# Design review: a minibinder for a hydrophobic surface edged with arginine

This site asks a binder to cover exposed aliphatic and aromatic side chains while accommodating the positively charged arginines among them. The target is a bacterial mycothiol-dependent maleylpyruvate isomerase metal-binding domain-containing protein, and the starting design is a helical, 74-residue minibinder. None of these binders has been made or assayed; all structures and binding effects are computed.

Target sequence: MDSDAIWHHIDTERAALADILETLPDDAWRVPSLCDAWTVRDVAAHLCFAQAGIRDILRPALRSGLRYNATIRTSAIDSPLTHPEIIATLRGFAGSRRTAVGVTEREALLDTLIHTQDICVPLDIDHRAPTDAAVAALERVIWWSRRMPLGPRLRHLHLVATDADWEWGSGRRVEGTVQWLLLAAAGRSVAHQHLRGDVRALA

Starting binder: SEFDRELENSIKRVDKIEDLYDAKWMLGLLSEYIKENGTANKLVVELHARTLKRVKEIKKEMIANGLEVPDDDQ

This is the structural model for those sequences.
Amino acid sequence: MDSDAIWHHIDTERAALADILETLPDDAWRVPSLCDAWTVRDVAAHLCFAQAGIRDILRPALRSGLRYNATIRTSAIDSPLTHPEIIATLRGFAGSRRTAVGVTEREALLDTLIHTQDICVPLDIDHRAPTDAAVAALERVIWWSRRMPLGPRLRHLHLVATDADWEWGSGRRVEGTVQWLLLAAAGRSVAHQHLRGDVRALA
Amino acid sequence: SEFDRELENSIKRVDKIEDLYDAKWMLGLLSEYIKENGTANKLVVELHARTLKRVKEIKKEMIANGLEVPDDDQ
């Protein structure tokens, strides 16, 4: 997938999420997300840091003990953005190809797609990204899984999409839509009930 | 300065980082800072060198424990 297609999908997904957020009553923003310790509001606030520069990140990282997850988690929770400001910020990214320091457009794609579902799934909102965008995000998550000891171990699994001509790996078969495979590969255990095959191998 | 104090505290703690992703992420942030601002701040330079050393130590520990160590291919 080329850079133009990636940024089109990011822009489209951000706009769709902003539209969804605009419909939410205030109590929906307080619902727990699929991200541990984060509400729907916190996930949306995190996505507003998609273009953070070194000046926005280094000092919080130093204060949070040099830990990526702690820095990111705390920054989202401590964000002073109101619900309208979050929505306006997400819409304001349209047409910009700026990424946060140290990440590529592929991380921006997977981050946007996965976190949109971290909001939608707990709220029972049936939102689907285009299948090619979800495949690109899933391939990037798999790329990371082979490079970092993060999330479920995928190397002994055979992942088979039911809604695209796509499969990956070999071994214990797990099948479902690309979007549910993406969430499972990203460590969201709620996805397991939407998959078939050797789902226990994801644990 | 406040920034210098934060850097000094981090230098004391960098050897405690156990997660390869955290260490590599911090190394990337410090590298970007140096790229934009140069090497005039000696605490940034020291923290960068210590963080690089820590990344190498964690990779060595992962190999010793039978873990896969990814190539740095960004």

Each variant is built on the reference, meaning the best design so far, and compared with it. Target residues are labelled as such, and all others belong to the binder.

At the start, binder helix 1 lies along target L58, R59, L62, R63 and L66. Helix 2 covers a surface that includes target I54, I57, R67, Y68 and V101, and the C-terminal loop reaches target W143 and R147.

## The helical face and its flanking loops

The binder with S10G+D19M+P70D is predicted to bind far less avidly than the reference. In the starting design, S10 rests against target L66, P70 leans on target R147, and the loop residue D19 has no consistent partner. The variant has no reliable bound pose, so the loss cannot be traced to a particular mutation.

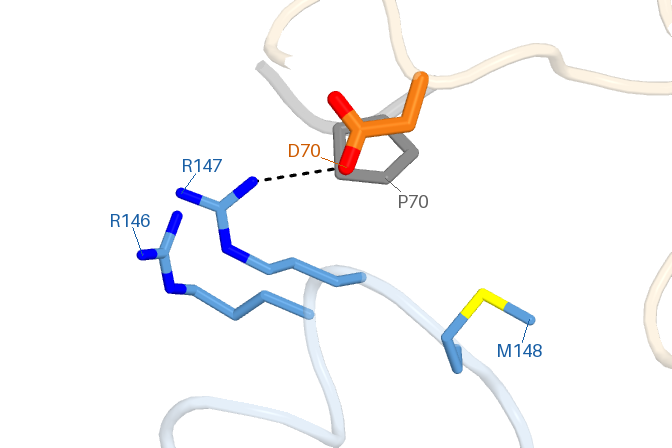
P70D beside target R146, R147 and M148, with the old side chain in gray, the new one in orange and target residues in blue. In every panel, a dashed line is a polar contact in that particular model; the text follows the consensus of the predictions, so the two can differ.

D22E is flagged for a large predicted loss of affinity. D22, early in helix 2, lies against target R67 and hydrogen-bonds to the backbone of target Y68. Glutamate keeps the charge but adds a methylene, and the complex becomes uncertain, which suggests that reach matters here.

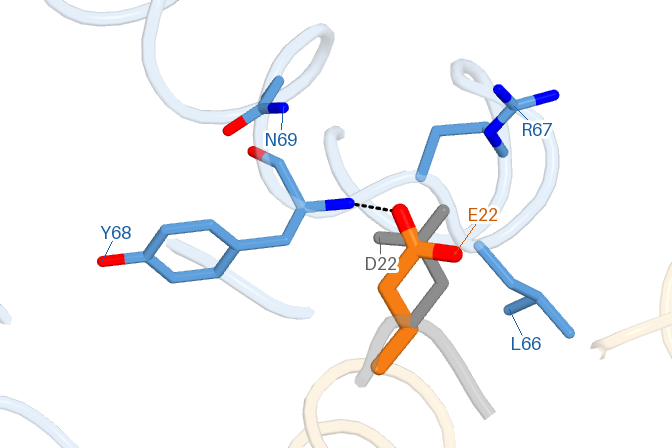
D22E near target L66, R67, Y68 and N69.

If F3Y+S10F+R13Q+D73N is applied, binding is expected to fall sharply. F3 gains a hydroxyl where it meets target L58, R59 and L62, and S10 becomes bulky beside target L66. D73, against target W143, loses its charge, as does the unengaged R13. No dependable pose emerges to separate these effects.

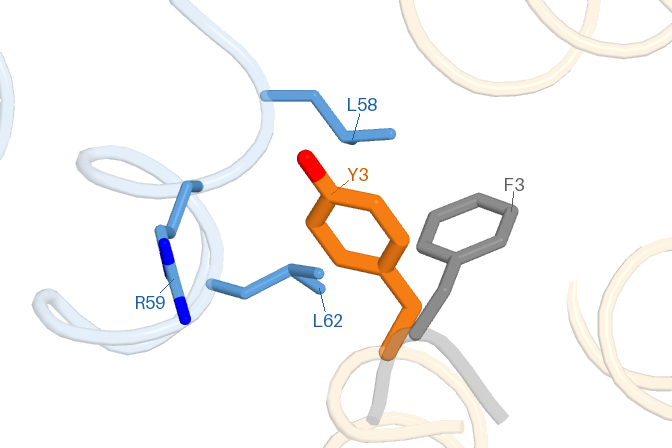
F3Y with target L58, R59 and L62.

The D22G+E32D+E68K variant is modelled to bind much less tightly than the reference, and its placement is unresolved. It removes the side chain serving target R67 and Y68, shortens the helix 2 residue against target V101, and puts a positive loop charge near target R146. Any of these could contribute.

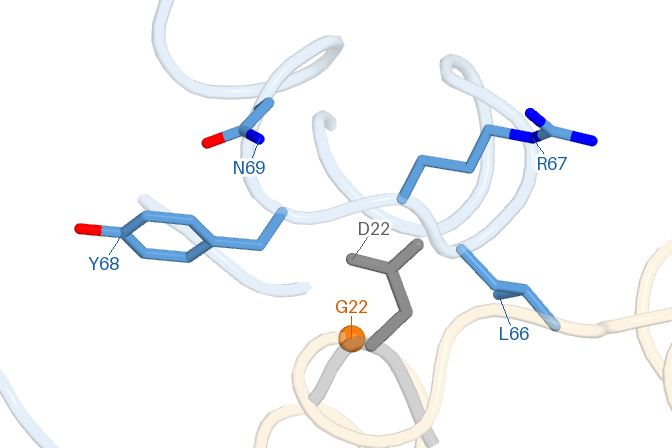
D22G laid onto the reference pose, near target R67 and Y68.

Grafting P70G onto the reference leaves its predicted grip about the same, and the mutation is not kept. Proline packs against target R147, whereas glycine only grazes it. This loop contact apparently contributes little.

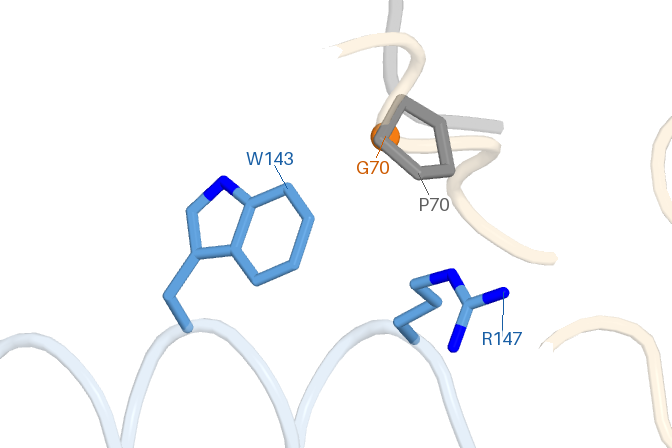
P70G near target W143 and R147, with the old binder laid onto the new pose.

Incorporating S10D+L30G+E36N is predicted to reduce affinity greatly, leaving no well-defined complex. S10D brings a charge beside hydrophobic target L66, and E36N shortens a side chain that lies on target I54. L30 only brushes target L58, but glycine there could destabilize helix 2.

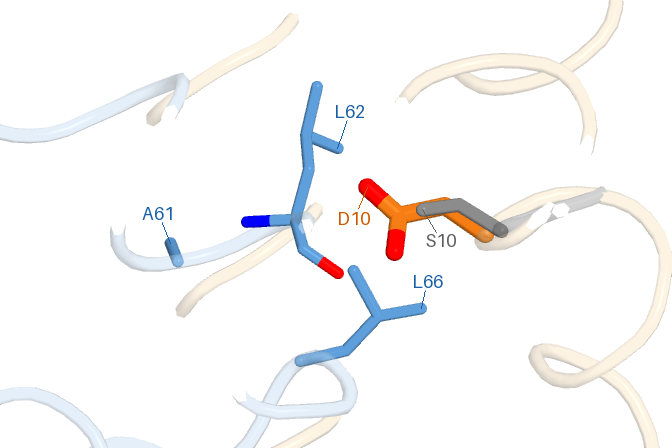
S10D laid onto the reference pose, beside target A61, L62 and L66.

## Helix 1 and the C-terminal loop

With E6R+P70D+D73E, the binder is expected to bind far less avidly than the reference. E6 forms salt bridges with target R59 and R63, so an arginine there would face like charges. Repulsion is a plausible cause, although the pose is uncertain and the loop residues against target R147 and W143 change too.

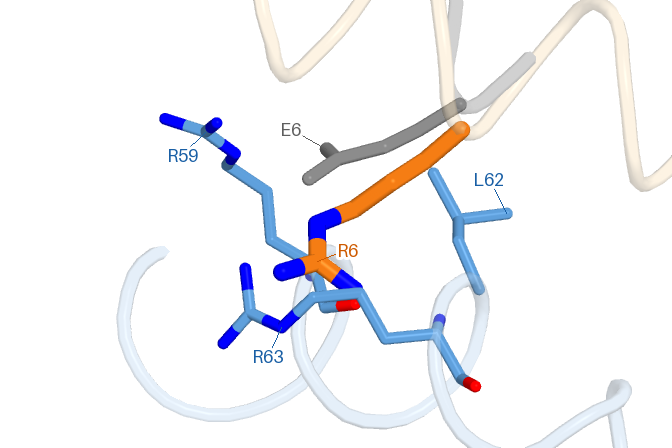
E6R laid onto the reference pose, with target R59, L62 and R63.

E6R+L29K+P70T+D73G draws a flag for a large computed affinity loss. Alongside the same charge reversal and different loop substitutions, it puts lysine where L29 nestles among target I54, I57 and V101. Burying a charge is usually costly, but without a reliable pose its share of the loss is unknown.

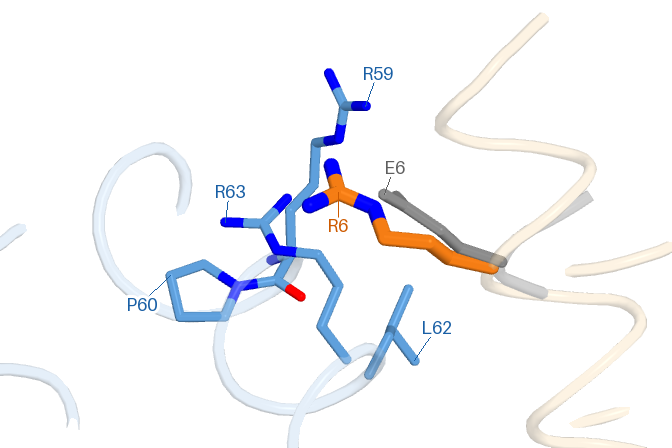
E6R superimposed on the reference pose, near target R59, P60, L62 and R63.

If F3E is applied alone, predicted binding goes down. The phenyl ring covers target L58, R59 and L62, and the glutamate variant finds no settled position. Any attraction to the arginine seems insufficient to replace nonpolar packing on the leucines.

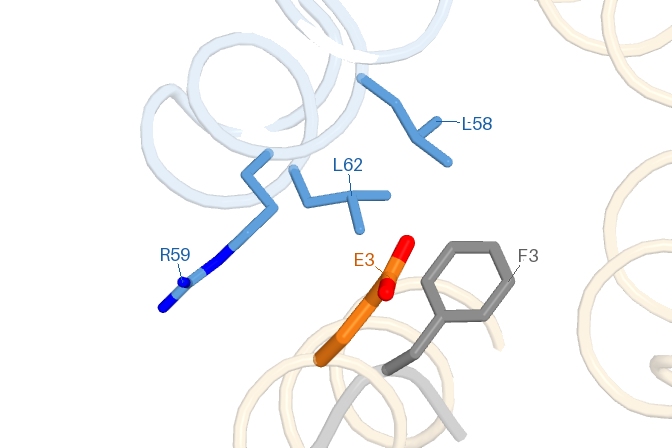
F3E beside target L58, R59 and L62.

## The start of helix 2 and the nearby loops

The D22S variant is predicted to bind less tightly than the reference. Serine preserves the hydrogen bond to the backbone of target Y68 but gives up the packing on target R67. The surviving bond may explain why this loss is milder than with glutamate, while aspartate seems to suit both partners.

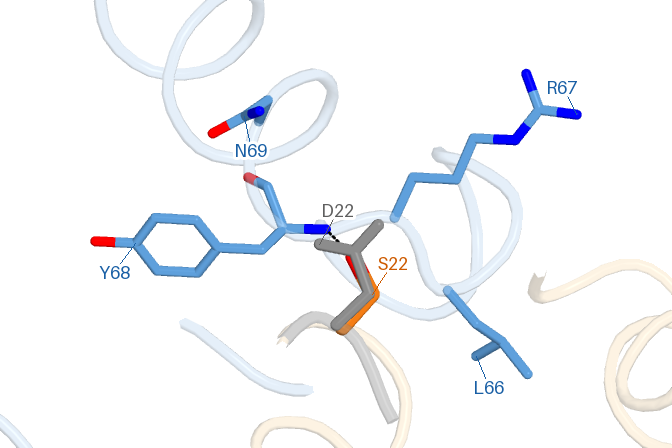
D22S with target L66, R67, Y68 and N69.

Grafting D19F onto the reference improves its modelled grip, and this variant becomes the new reference. Neither residue makes a persistent target contact from this loop before helix 2, so the contacts do not explain the gain. A nonpolar side chain may simply be better suited to the neighbourhood of target L150.

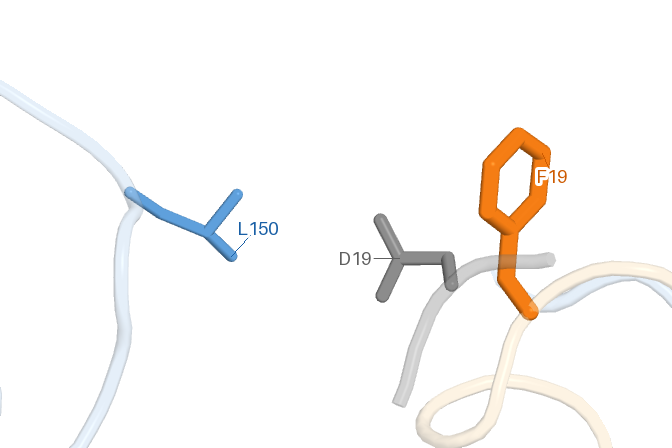
D19F and target L150.

Incorporating P70D is expected to leave affinity essentially unchanged. Proline only skims target R147 in the current reference, whereas aspartate forms a salt bridge with it and packs against both it and target W143. F19 also picks up target M148. The added contacts bring no clear benefit, perhaps because water competes for an exposed ion pair, and the reference keeps its proline.

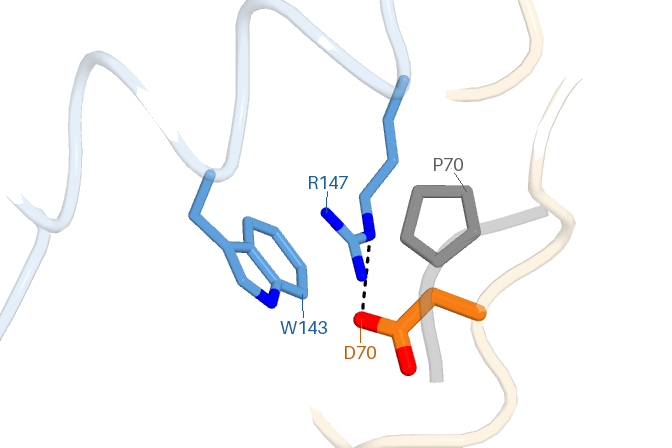
P70D near target W143 and R147, with the old binder laid onto the new pose.

The binder with E2D+Y21Q+E36D+N37G is computed to bind far less avidly than the reference and has no trustworthy pose. Y21 packs against target Y68 and M148, while E2, E36 and N37 make only glancing contact with target R59, I54 and R55, respectively. Losing the aromatic ring is the most obvious suspect, though the mutations at 36 and 37 could also weaken helix 2.

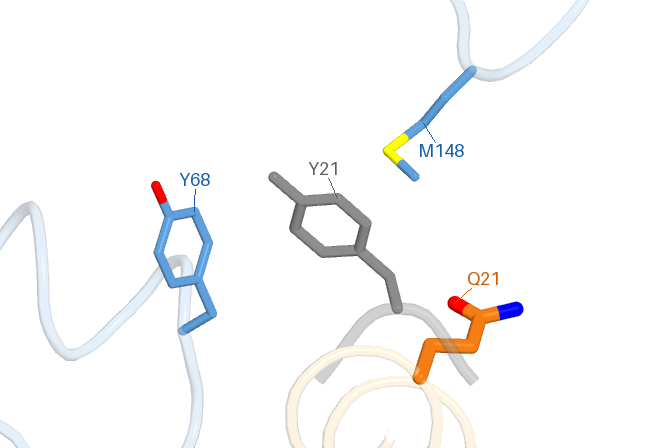
Y21Q beside target Y68 and M148.

## Helix 1 at target L66

S10V is flagged for a steep drop in predicted affinity. Serine sits against target L66, and with valine the binder can no longer be placed with confidence. A hydrophobic neighbour is evidently no guarantee that valine will fit: its branched side chain may crowd the contact or strain helix 1.

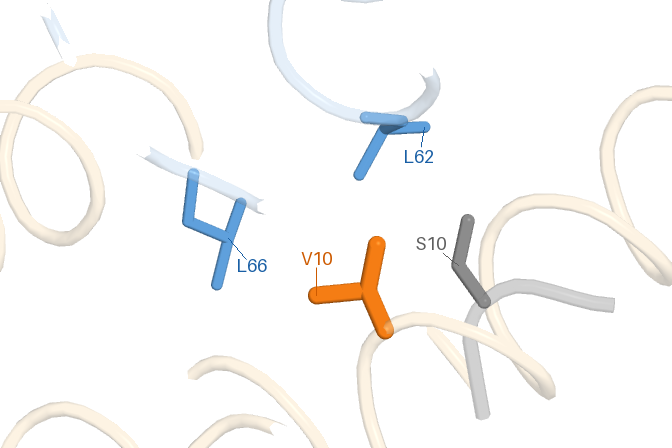
S10V near target L62 and L66.

If S10G+G28A+P70D is applied, binding is predicted to go up, and all three mutations join F19 in the reference. G10 retains only a light touch on target L66. A28 grazes target G102 as well as V101, and D70 has no stable partner in this model. Glycine might ease the approach of helix 1, and alanine might stiffen helix 2, but these sparse contacts do not identify a cause. S10G and P70D also appeared with D19M in the first variant, a reminder that a combined result is no verdict on each member.

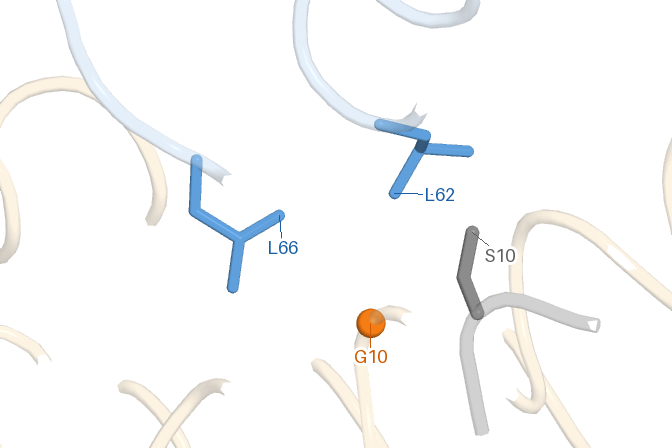
S10G near target L62 and L66.

## Helix 2, helix 3 and the adjoining loop

The K16E+Y21F+I58L+M62W variant is predicted to bind far more tightly than the reference and replaces it. M62 in helix 3 has no lasting target contact, whereas W62 packs against target P149 and hydrogen-bonds to the backbone of target R147. An indole suits this spot by offering both a flat nonpolar face and an NH donor. F21 keeps target Y68 and W144 but lets go of target M148, and positions 16 and 58 remain off the interface.

Nearby, F19 now meets target L150, L67 rests on target P149, and E68 makes a backbone-to-backbone hydrogen bond with target R146. W62 may organize this broader patch, but the gain belongs to the four mutations together.

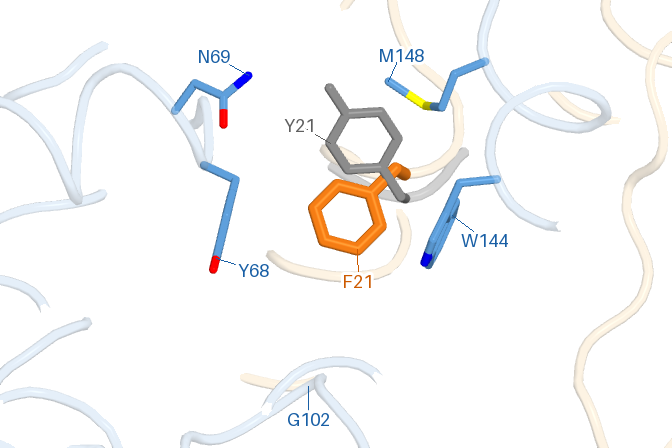
Y21F among target Y68, N69, G102, W144 and M148.

Grafting G10V+W25M+G66D onto the reference greatly loosens its predicted grip and leaves the pose undetermined. W25 spans target I57, A61, R67, Y68 and T71, an area methionine is unlikely to cover. However, valine at position 10, beside target L66, was already unfavorable alone, and replacing the unengaged G66 may alter the loop's shape.

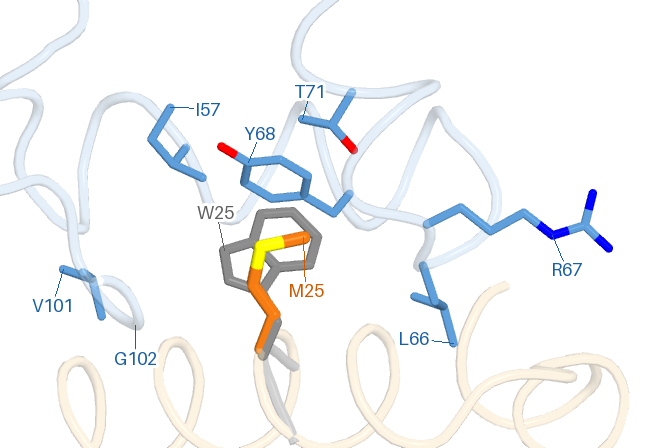
W25M laid onto the reference pose, among target I57, R67, Y68, T71 and V101.

Incorporating R13N+W25L+L67E is expected to reduce affinity severely, so the reference stands. L25 reaches only target Y68 and V101, and E67 trades packing on target P149 for a faint contact with target R146. D22 loses its hold on target R67 and Y68, and F19 leaves target L150.

Helix 1 gains contacts without making up the difference: N13 settles on target G65, which R13 only skimmed, E6 packs against target R59, and N9 hydrogen-bonds to the backbone of target L62 and R63. The binder appears to shift, possibly for lack of the large indole, though no variant isolates that change.

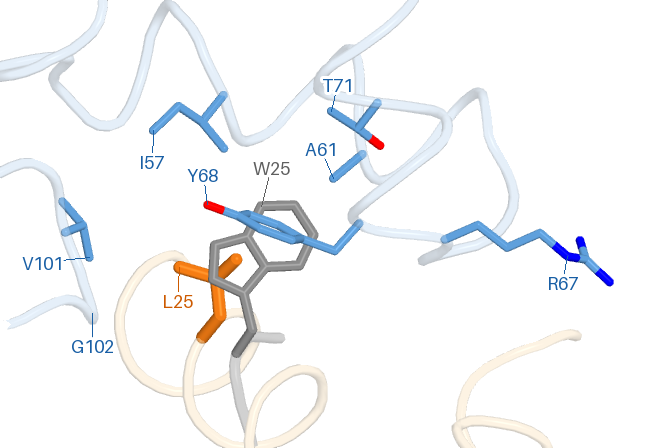
W25L among target I57, A61, R67, Y68, T71 and V101.

## The whole interface

The best design carries S10G+K16E+D19F+Y21F+G28A+I58L+M62W+P70D. It is predicted to bind far better than the starting design, and its interface is modelled with confidence.

Final binder: SEFDRELENGIKRVDEIEFLFDAKWMLALLSEYIKENGTANKLVVELHARTLKRVKELKKEWIANGLEVDDDDQ

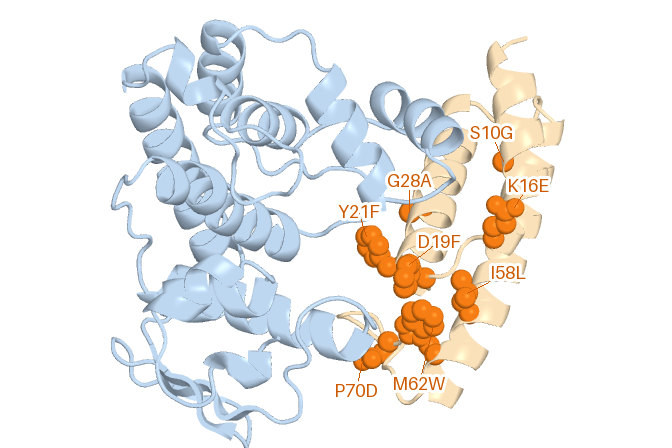
The final complex, with the target in pale blue, the binder in pale orange and side chains that differ from the start as orange spheres.

The predictions favor a broad nonpolar face on helix 2: an aromatic ring at 21 against target Y68 and W144, tryptophan at 25 reaching from target I57 to Y68, and leucine at 29 among target I54, I57, L58 and V101. Support for these comes from contacts and combined mutations. Single mutations argue more directly for phenylalanine at 3, over target L58 and L62, and for aspartate at 22, beside target R67 and the Y68 backbone. Position 10 does best as serine or glycine.

Around that face, the favored design surrounds target P149 and L150 with the hydrophobic F19, W62 and L67. It answers the arginines with acids: E6 pairs with target R59 and R63, E68 with target R146 and R147, D70 with target R147, and D72 with target R140. An added salt bridge need not raise predicted affinity, as P70D alone shows.

The models disfavor valine at 10, glutamate at 3, and either lengthening or trimming D22. With less certainty about the individual causes, they also argue against removing the rings at 21 and 25 or placing a positive charge at 6 or 29.